# Varying a minibinder against an archaeal NAC domain

The target is the NAC-A/B domain of the nascent polypeptide-associated complex protein from Sulfolobus acidocaldarius.

Target sequence: PKQMKDLERMLGLKTEQLNAVKVTIELQDKILVIDNPVVVKMLAQGQEVFSVMGSAREESKQQQK

Starting minibinder: SKKRKRRIKKQIKEVLKLLREVQKKNPDLNFFFIIKIRKRTFLYILKANGNLEIYEDDDESEEAEEDREDAAELFIEAALLFIAFLN

A model of the two together, with the target as the first chain:
């Protein structure tokens, strides 16, 4: 925690751990799903990063009807 | 600029090495960085096999190129913070 706070100060970022149960990323051709991820939100000067760690699986998107 | 692009490429290689060291200890781990710069969203994925994939739009404007460079710099900073958080 102290090492992270020092880096936050040096880099000008604020971090917040999110208690997420699942992250879903919908791309044009596929969906990525991460169950039980580690998620940290980082915010600086109107710029936003979600950093996610975990095992991912791919799901096919539904076909056009 | 070319000098900025070369610095960014070097720094990306350095942070990827650190992230891959974490993956060696936890071989099934992927890292995802969803990066919003102004009105654009970038996705950087370091797959469990160590390959980096970057998803971005195909806009060729100077504004888009600046956003891509800003996103790469923020990726570097976020990766360092994430590594520190995980330790």
């Amino acid at each position: 925690p102290k090492q992270m706070k020092d880096l936050e100060r040096m880099l000008g970022l604020k971090t917040e751990q999110l208690n997420a149960v699942k992250v879903t990323i919908e791309l044009q051709d596929k969906i990525l799903v991460i169950d039980n991820p580690v998620v940290v939100k980082m915010l600086a000067q109107g710029q936003e990063v979600f950093s996610v760690m975990g095992s991912a699986r791919e799901e096919s998107k539904q076909q056009q009807k | 600029s070319k000098k900025r692009k070369r610095r960014i490429k070097k720094q990306i290689k350095e942070v990827l090495k650190l992230l891959r060291e974490v993956q060696k200890k936890n071989p099934d781990l992927n890292f995802f960085f969803i990066i919003k710069i102004r009105k654009r969203t970038f996705l950087y994925i370091l797959k469990a096999n160590g390959n980096l994939e970057i998803y971005e739009d195909d806009d060729e404007s100077e504004e888009a190129e600046e956003d891509r460079e800003d996103a790469a710099e923020l990726f570097i900073e976020a990766a360092l913070l994430f590594i520190a958080f995980l330790n």

Every structure here, and every gain, loss or neutral effect, is a computational estimate rather than a measurement.

## The end of the binder's second helix

Step 1. Binder F85 rests on target M4, Q17, V38 and V40. What is the binding consequence of F85→M?

Result: Predicted binding is unaltered, so the starting design remains the parent, the best design so far. Methionine keeps target M4 and V40, suggesting that a ring is dispensable here.

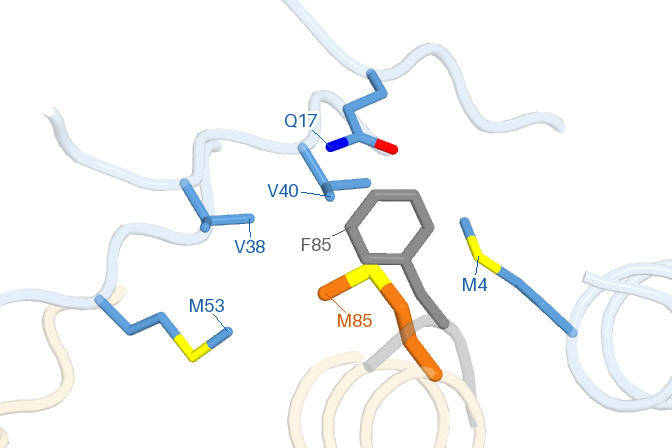
F85→M near target M4, V38 and V40, with the old side chain gray, the new one orange and target residues blue. Throughout, dashed lines are the polar contacts of just the one model drawn; the text counts only contacts that most of the models share.

Step 2. Binder F82 lies across target V38, V40, M42, S51, V52 and M53, while binder A84 grazes M4 and L7. Is F82→R with A84→L harmful or helpful to the complex?

Result: Harmful in the prediction, and the parent stays. R82 hydrogen-bonds to target S51 but loses the valines, and L84 meets target L7. A charge on this greasy patch is the likely problem, though neither substitution is tested alone.

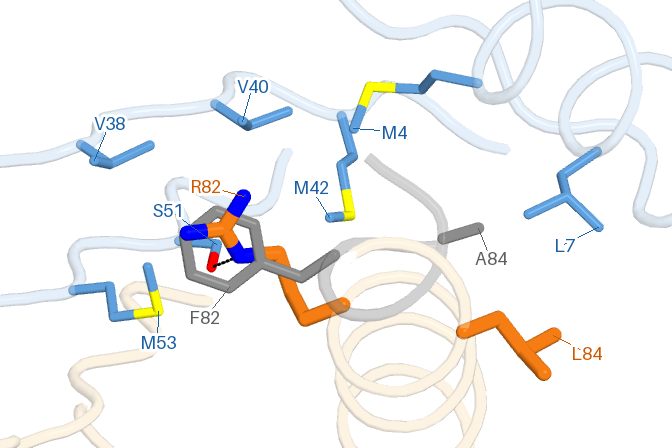
F82→R and A84→L beside target L7, V40, M42 and S51.

Step 3. Binder F31 touches target M53, part of the patch under binder F82. Does the variant with F31→L and F82→Q bind less well than the parent?

Result: Yes, it is predicted to bind less well and is dropped. L31 still reaches target M53, but Q82 retains only S51, with a hydrogen bond. Again, a polar bond seems a poor trade for hydrophobic coverage.

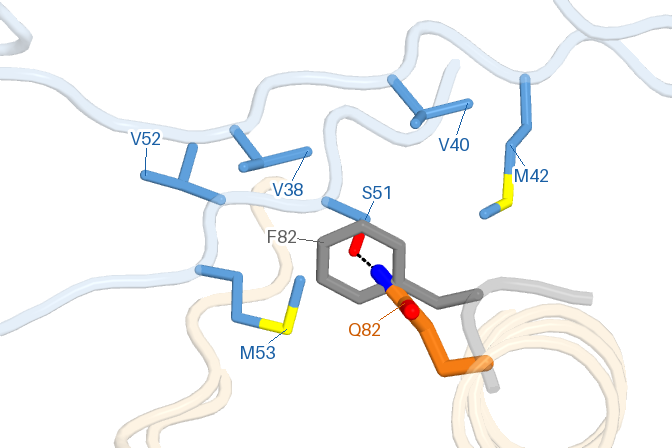
F82→Q with target V40, M42, S51 and M53.

Step 4. Binder N30 hydrogen-bonds to the backbone of target G54, and binder F82 covers the valine patch. What do N30→T and F82→W do to affinity?

Result: They leave computed affinity about the same, and neither is kept. T30 preserves the backbone pairing, and W82 covers most of the same patch, which apparently has room for a larger nonpolar group.

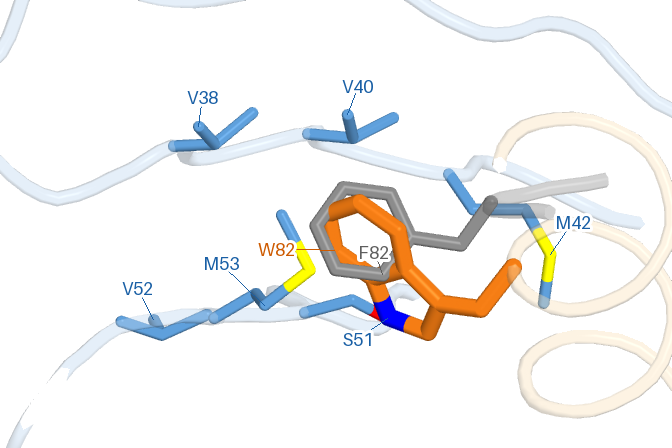
F82→W over target V38, V40, S51 and M53.

Step 5. Binder I35, on the first strand, sits against target V49, near the patch under binder F82. How does binding respond to I35→K with F82→W?

Result: Predicted binding is greatly reduced, and the parent stands. The model cannot place this binder reliably, so there are no contacts to read. Since W82 is tolerated in step 4, suspicion falls on putting lysine against a nonpolar target residue.

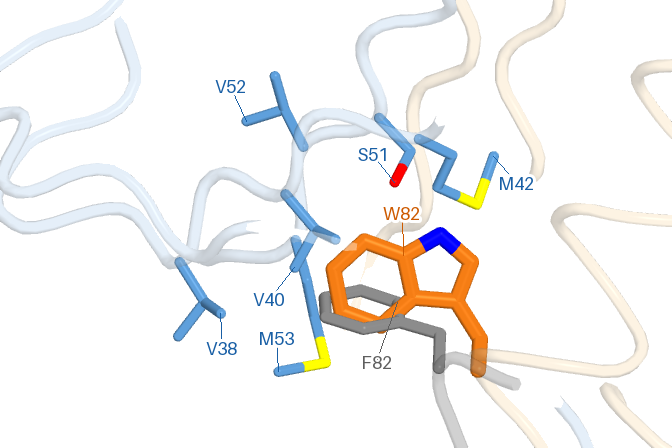
F82→W with target V38, V40, M42 and M53.

## Around the target's helix and strand edge

Step 6. Binder L81 touches target L7, E8, L13 and M42, and binder N30 pairs with target G54. Do N30→E and L81→Y help or harm the complex?

Result: They are predicted to help, and this variant becomes the parent. Y81 lies against target M4, E8, L13, T15 and M42, hydrogen-bonding to E8 and T15. E30 keeps the pairing and bonds to the backbone of target A56. Tyrosine plausibly suits a greasy site with a polar rim, but either substitution could contribute.

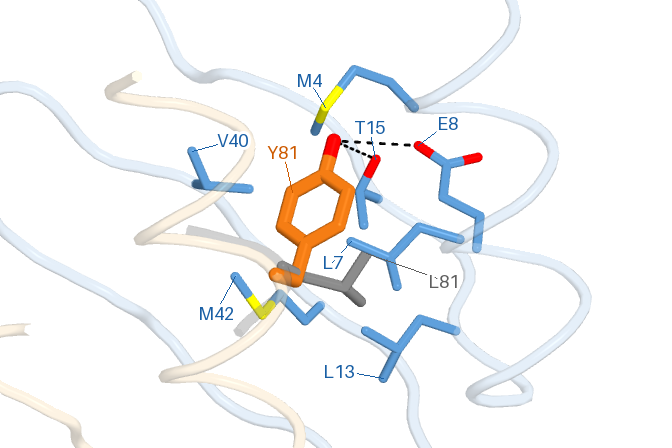
L81→Y among target M4, E8, L13, T15 and M42.

Step 7. Binder D28 makes a backbone hydrogen bond to target S55, and binder I45 just brushes target L32. Is binding any weaker with D28→H and I45→V?

Result: No, modelled binding is about as good, and the parent is retained. V45 has no lasting target contact. H28 keeps the bond, presumably because a backbone interaction asks little of the side chain.

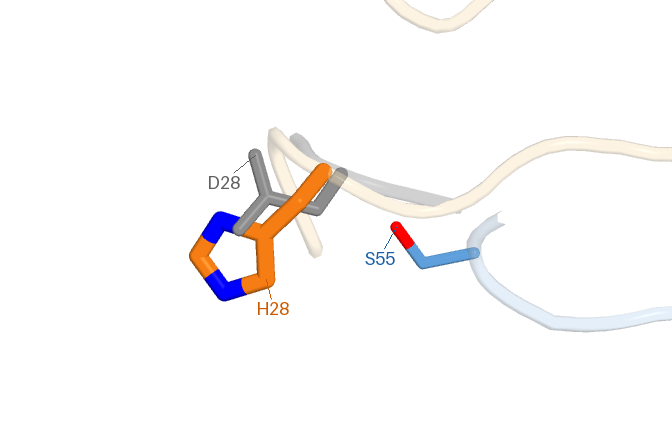
D28→H next to target S55.

Step 8. In the parent, binder E77 only skims target L11, L13, A44 and Q45. What does E77→K do to affinity?

Result: It raises predicted affinity and is carried forward. K77 settles against target L11 and L13, while binder L80 gains target L11 and binder F85 gains M53. No salt bridge appears, so the benefit may come from lysine's longer hydrocarbon stem lying along the leucines.

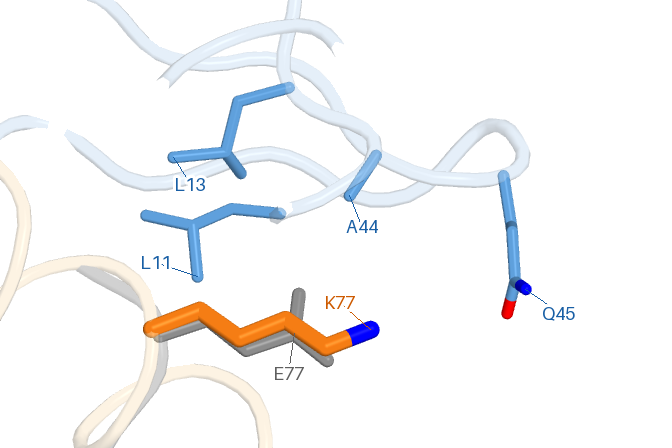
E77→K near target L11, L13, A44 and Q45.

Step 9. Binder I34 touches target F50 and pairs with its backbone, while binder D28 bonds to target S55. What follows for binding from D28→G with I34→L?

Result: Computed binding is unaltered, and the parent stays. Both new residues keep those interactions, as seems reasonable for positions that work largely through the main chain.

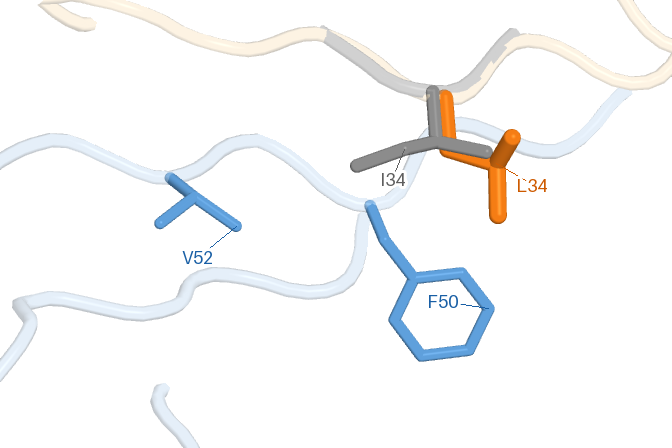
Binder I34→L beside target F50 and V52.

Step 10. Binder F82 now contacts target V40, S51, V52 and M53, and binder F85 contacts M4, V38 and M53. Is F82→M with F85→L harmful or helpful?

Result: Slightly helpful by prediction, and both enter the parent. M82 touches target V40, M42, S51 and M53, while L85 keeps only M4. Flexible methionine may fit the patch more comfortably, but the contacts do not clearly explain the gain or assign it to either substitution.

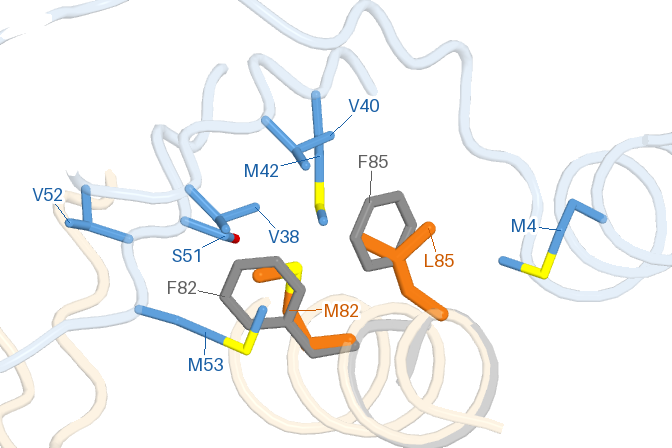
F82→M and F85→L with target M4, V40, M42 and M53.

## The face of the binder's sheet

Step 11. Binder F32 nestles among target I25, I34, V52 and A56, and binder L43 also touches I25. Does the variant with F32→T and L43→D bind less well?

Result: No, it is expected to bind about as well, though it is not adopted. T32 keeps only the backbone pairing with target V52, and D43 hardly reaches the target. New contacts, including a hydrogen bond from binder Y55 to target K30, may offset the lost packing.

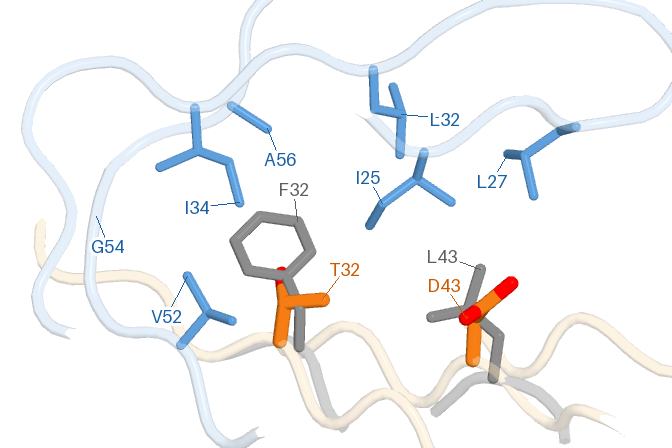
F32→T and L43→D facing target I25, L27, I34 and V52.

Step 12. Binder F32 occupies that same site, and binder L74, on the second helix, touches target Q47 and V49. How do F32→Y and L74→F affect affinity?

Result: They slightly reduce modelled affinity and are set aside. Y32 adds a hydrogen bond to the backbone of target A56, and F74 spreads onto target L13, A44 and E48. Binder R38 loses its backbone bond to target Q47, but the contacts offer no clear explanation for the decline.

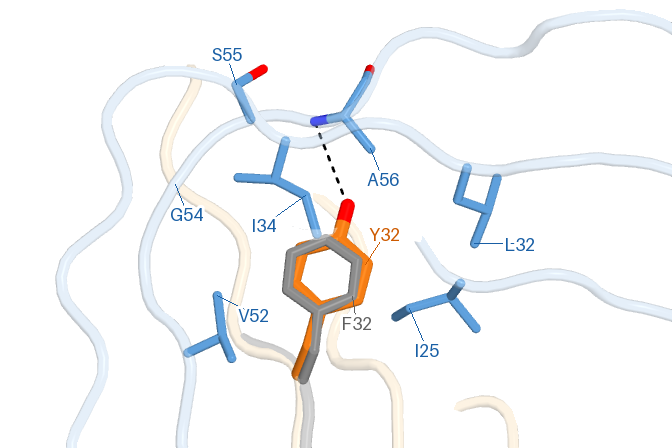
F32→Y among target I25, I34, V52 and A56.

Step 13. Binder I34 leans on target F50, and binder L43 on target I25. What is the binding consequence of I34→N with L43→V?

Result: Predicted binding is unaltered, leaving the parent in place. N34 loses the packing but still pairs with the backbone of target F50, and V43 only grazes I25. The pairing seems to matter more than these side chains. Binder R38 again loses its bond, here without evident cost.

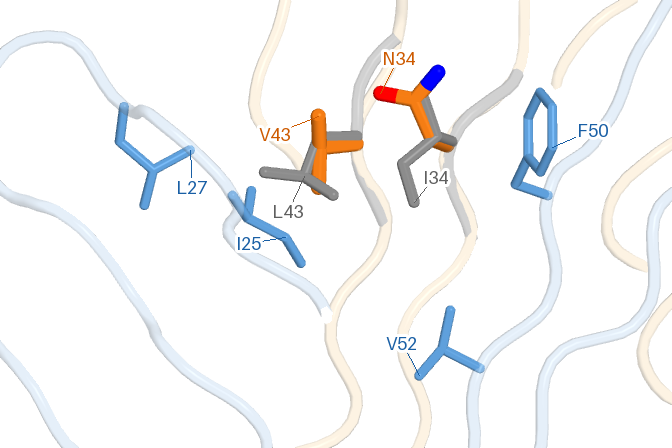
Binder I34→N and L43→V near target I25, L27 and F50.

## The margins of the interface

Step 14. Binder I37 meets target Q47, and binder L86 meets target M53. Do I37→V and L86→A harm or help the complex?

Result: Neither; the prediction is roughly neutral, and the parent holds. Both smaller residues keep their partners, so the extra bulk appears unnecessary.

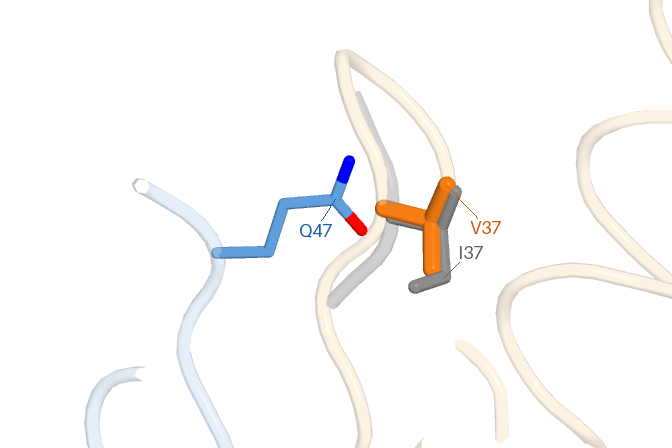
I37→V beside target Q47.

Step 15. Binder I37 touches target Q47, while binder K39, in the adjoining loop, has no consistent partner. Does I37→V with K39→N weaken binding?

Result: No, computed binding is about the same, and neither is kept. V37 still reaches target Q47 and N39 stays unengaged, which probably explains the indifference.

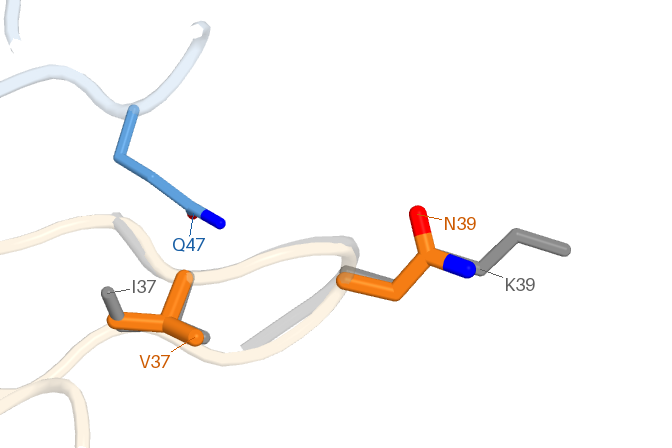
I37→V and K39→N with target Q47.

Step 16. Neither binder L46, on the second strand, nor binder E65, on the second helix, holds a stable target contact. What do L46→M and E65→K do to affinity?

Result: They leave predicted affinity alone, and the parent continues. The replacements do not engage the target either, the likely reason that even a charge reversal passes unnoticed.

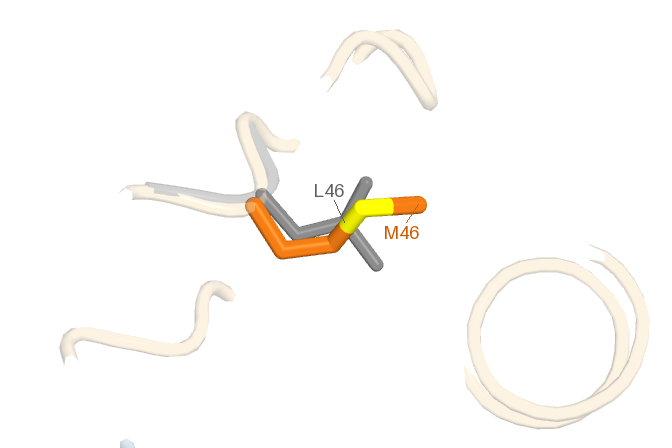
L46→M, with no target residue close enough to draw.

Step 17. Binder Y55, on the third strand, rests against target L27. How does binding change with Y55→I?

Result: Modelled binding is essentially unaltered, so tyrosine stays. Isoleucine also reaches target L27, suggesting that a plain nonpolar side chain suffices.

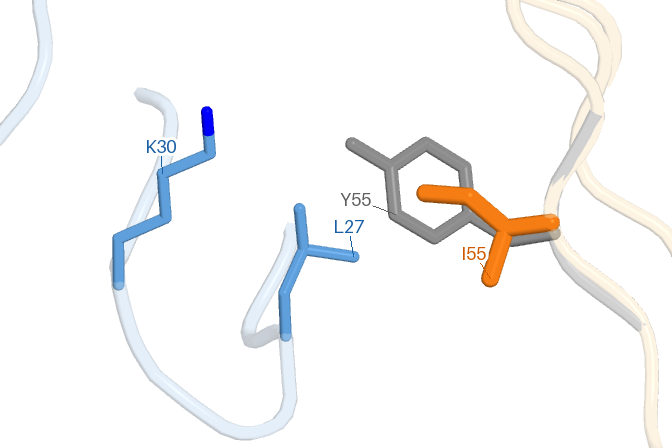
Y55→I near target L27 and K30.

## The helix face over target M42

Step 18. Binder Y81 contacts target M4, E8, T15 and M42, with a hydrogen bond to T15. Binder M82 covers target V40, M42, S51 and M53. Is Y81→L with M82→W harmful or helpful?

Result: Harmful, according to the prediction, and the parent is kept. L81 touches target M4, L7 and M42 but gives up E8 and T15. W82 covers the valine patch and bonds to target S51. Together with steps 4 and 6, this points to the loss of tyrosine, although tryptophan may also fit less well than methionine.

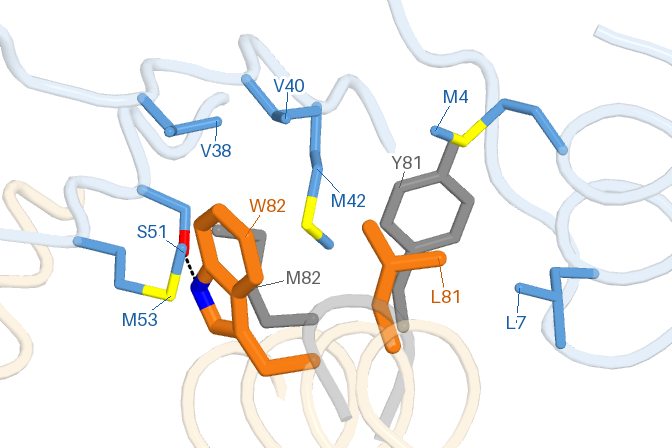
Y81→L and M82→W with target M4, L7, V40, M42 and S51.

## The interface as a whole

The best design is the one from step 10, carrying N30→E, E77→K, L81→Y, F82→M and F85→L. It is predicted to bind far better than the start, with a confidently modelled interface.

Final sequence: SKKRKRRIKKQIKEVLKLLREVQKKNPDLEFFFIIKIRKRTFLYILKANGNLEIYEDDDESEEAEEDREDAAELFIKAALYMIALLN

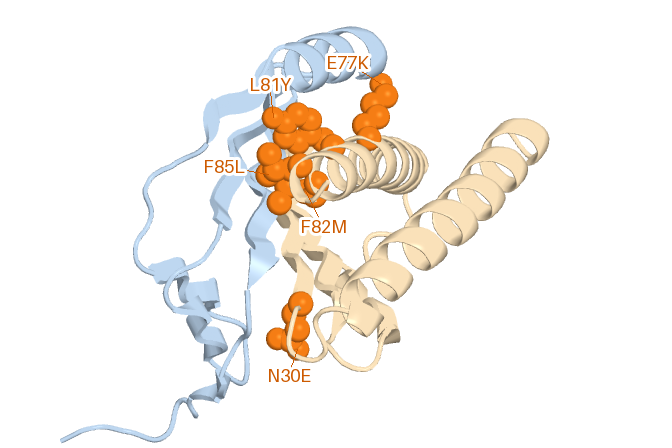
The final complex, with the target pale blue, the binder pale orange and side chains that differ from the start as orange spheres.

The predictions favor a binder that pairs a strand with the target's sheet and lays a helix over the neighbouring hydrophobic surface. Binder positions 30, 32, 34 and 36 supply backbone bonds to target G54, V52, F50 and E48. Positions 32 and 34 accept smaller or polar side chains, and glutamate at 30 belongs to a favorable pair. Position 35, against target V49, looks best kept hydrophobic.

On the binder's helix, the predictions favor lysine at 77 beside target L11, and tyrosine at 81, where it can both pack and hydrogen-bond to target T15. Position 82 appears to need a nonpolar side chain, with methionine slightly ahead when paired with leucine at 85. The tested margins offer little gain. The things to avoid, judging from paired substitutions, are lysine at 35, arginine or glutamine at 82, and giving up the tyrosine at 81.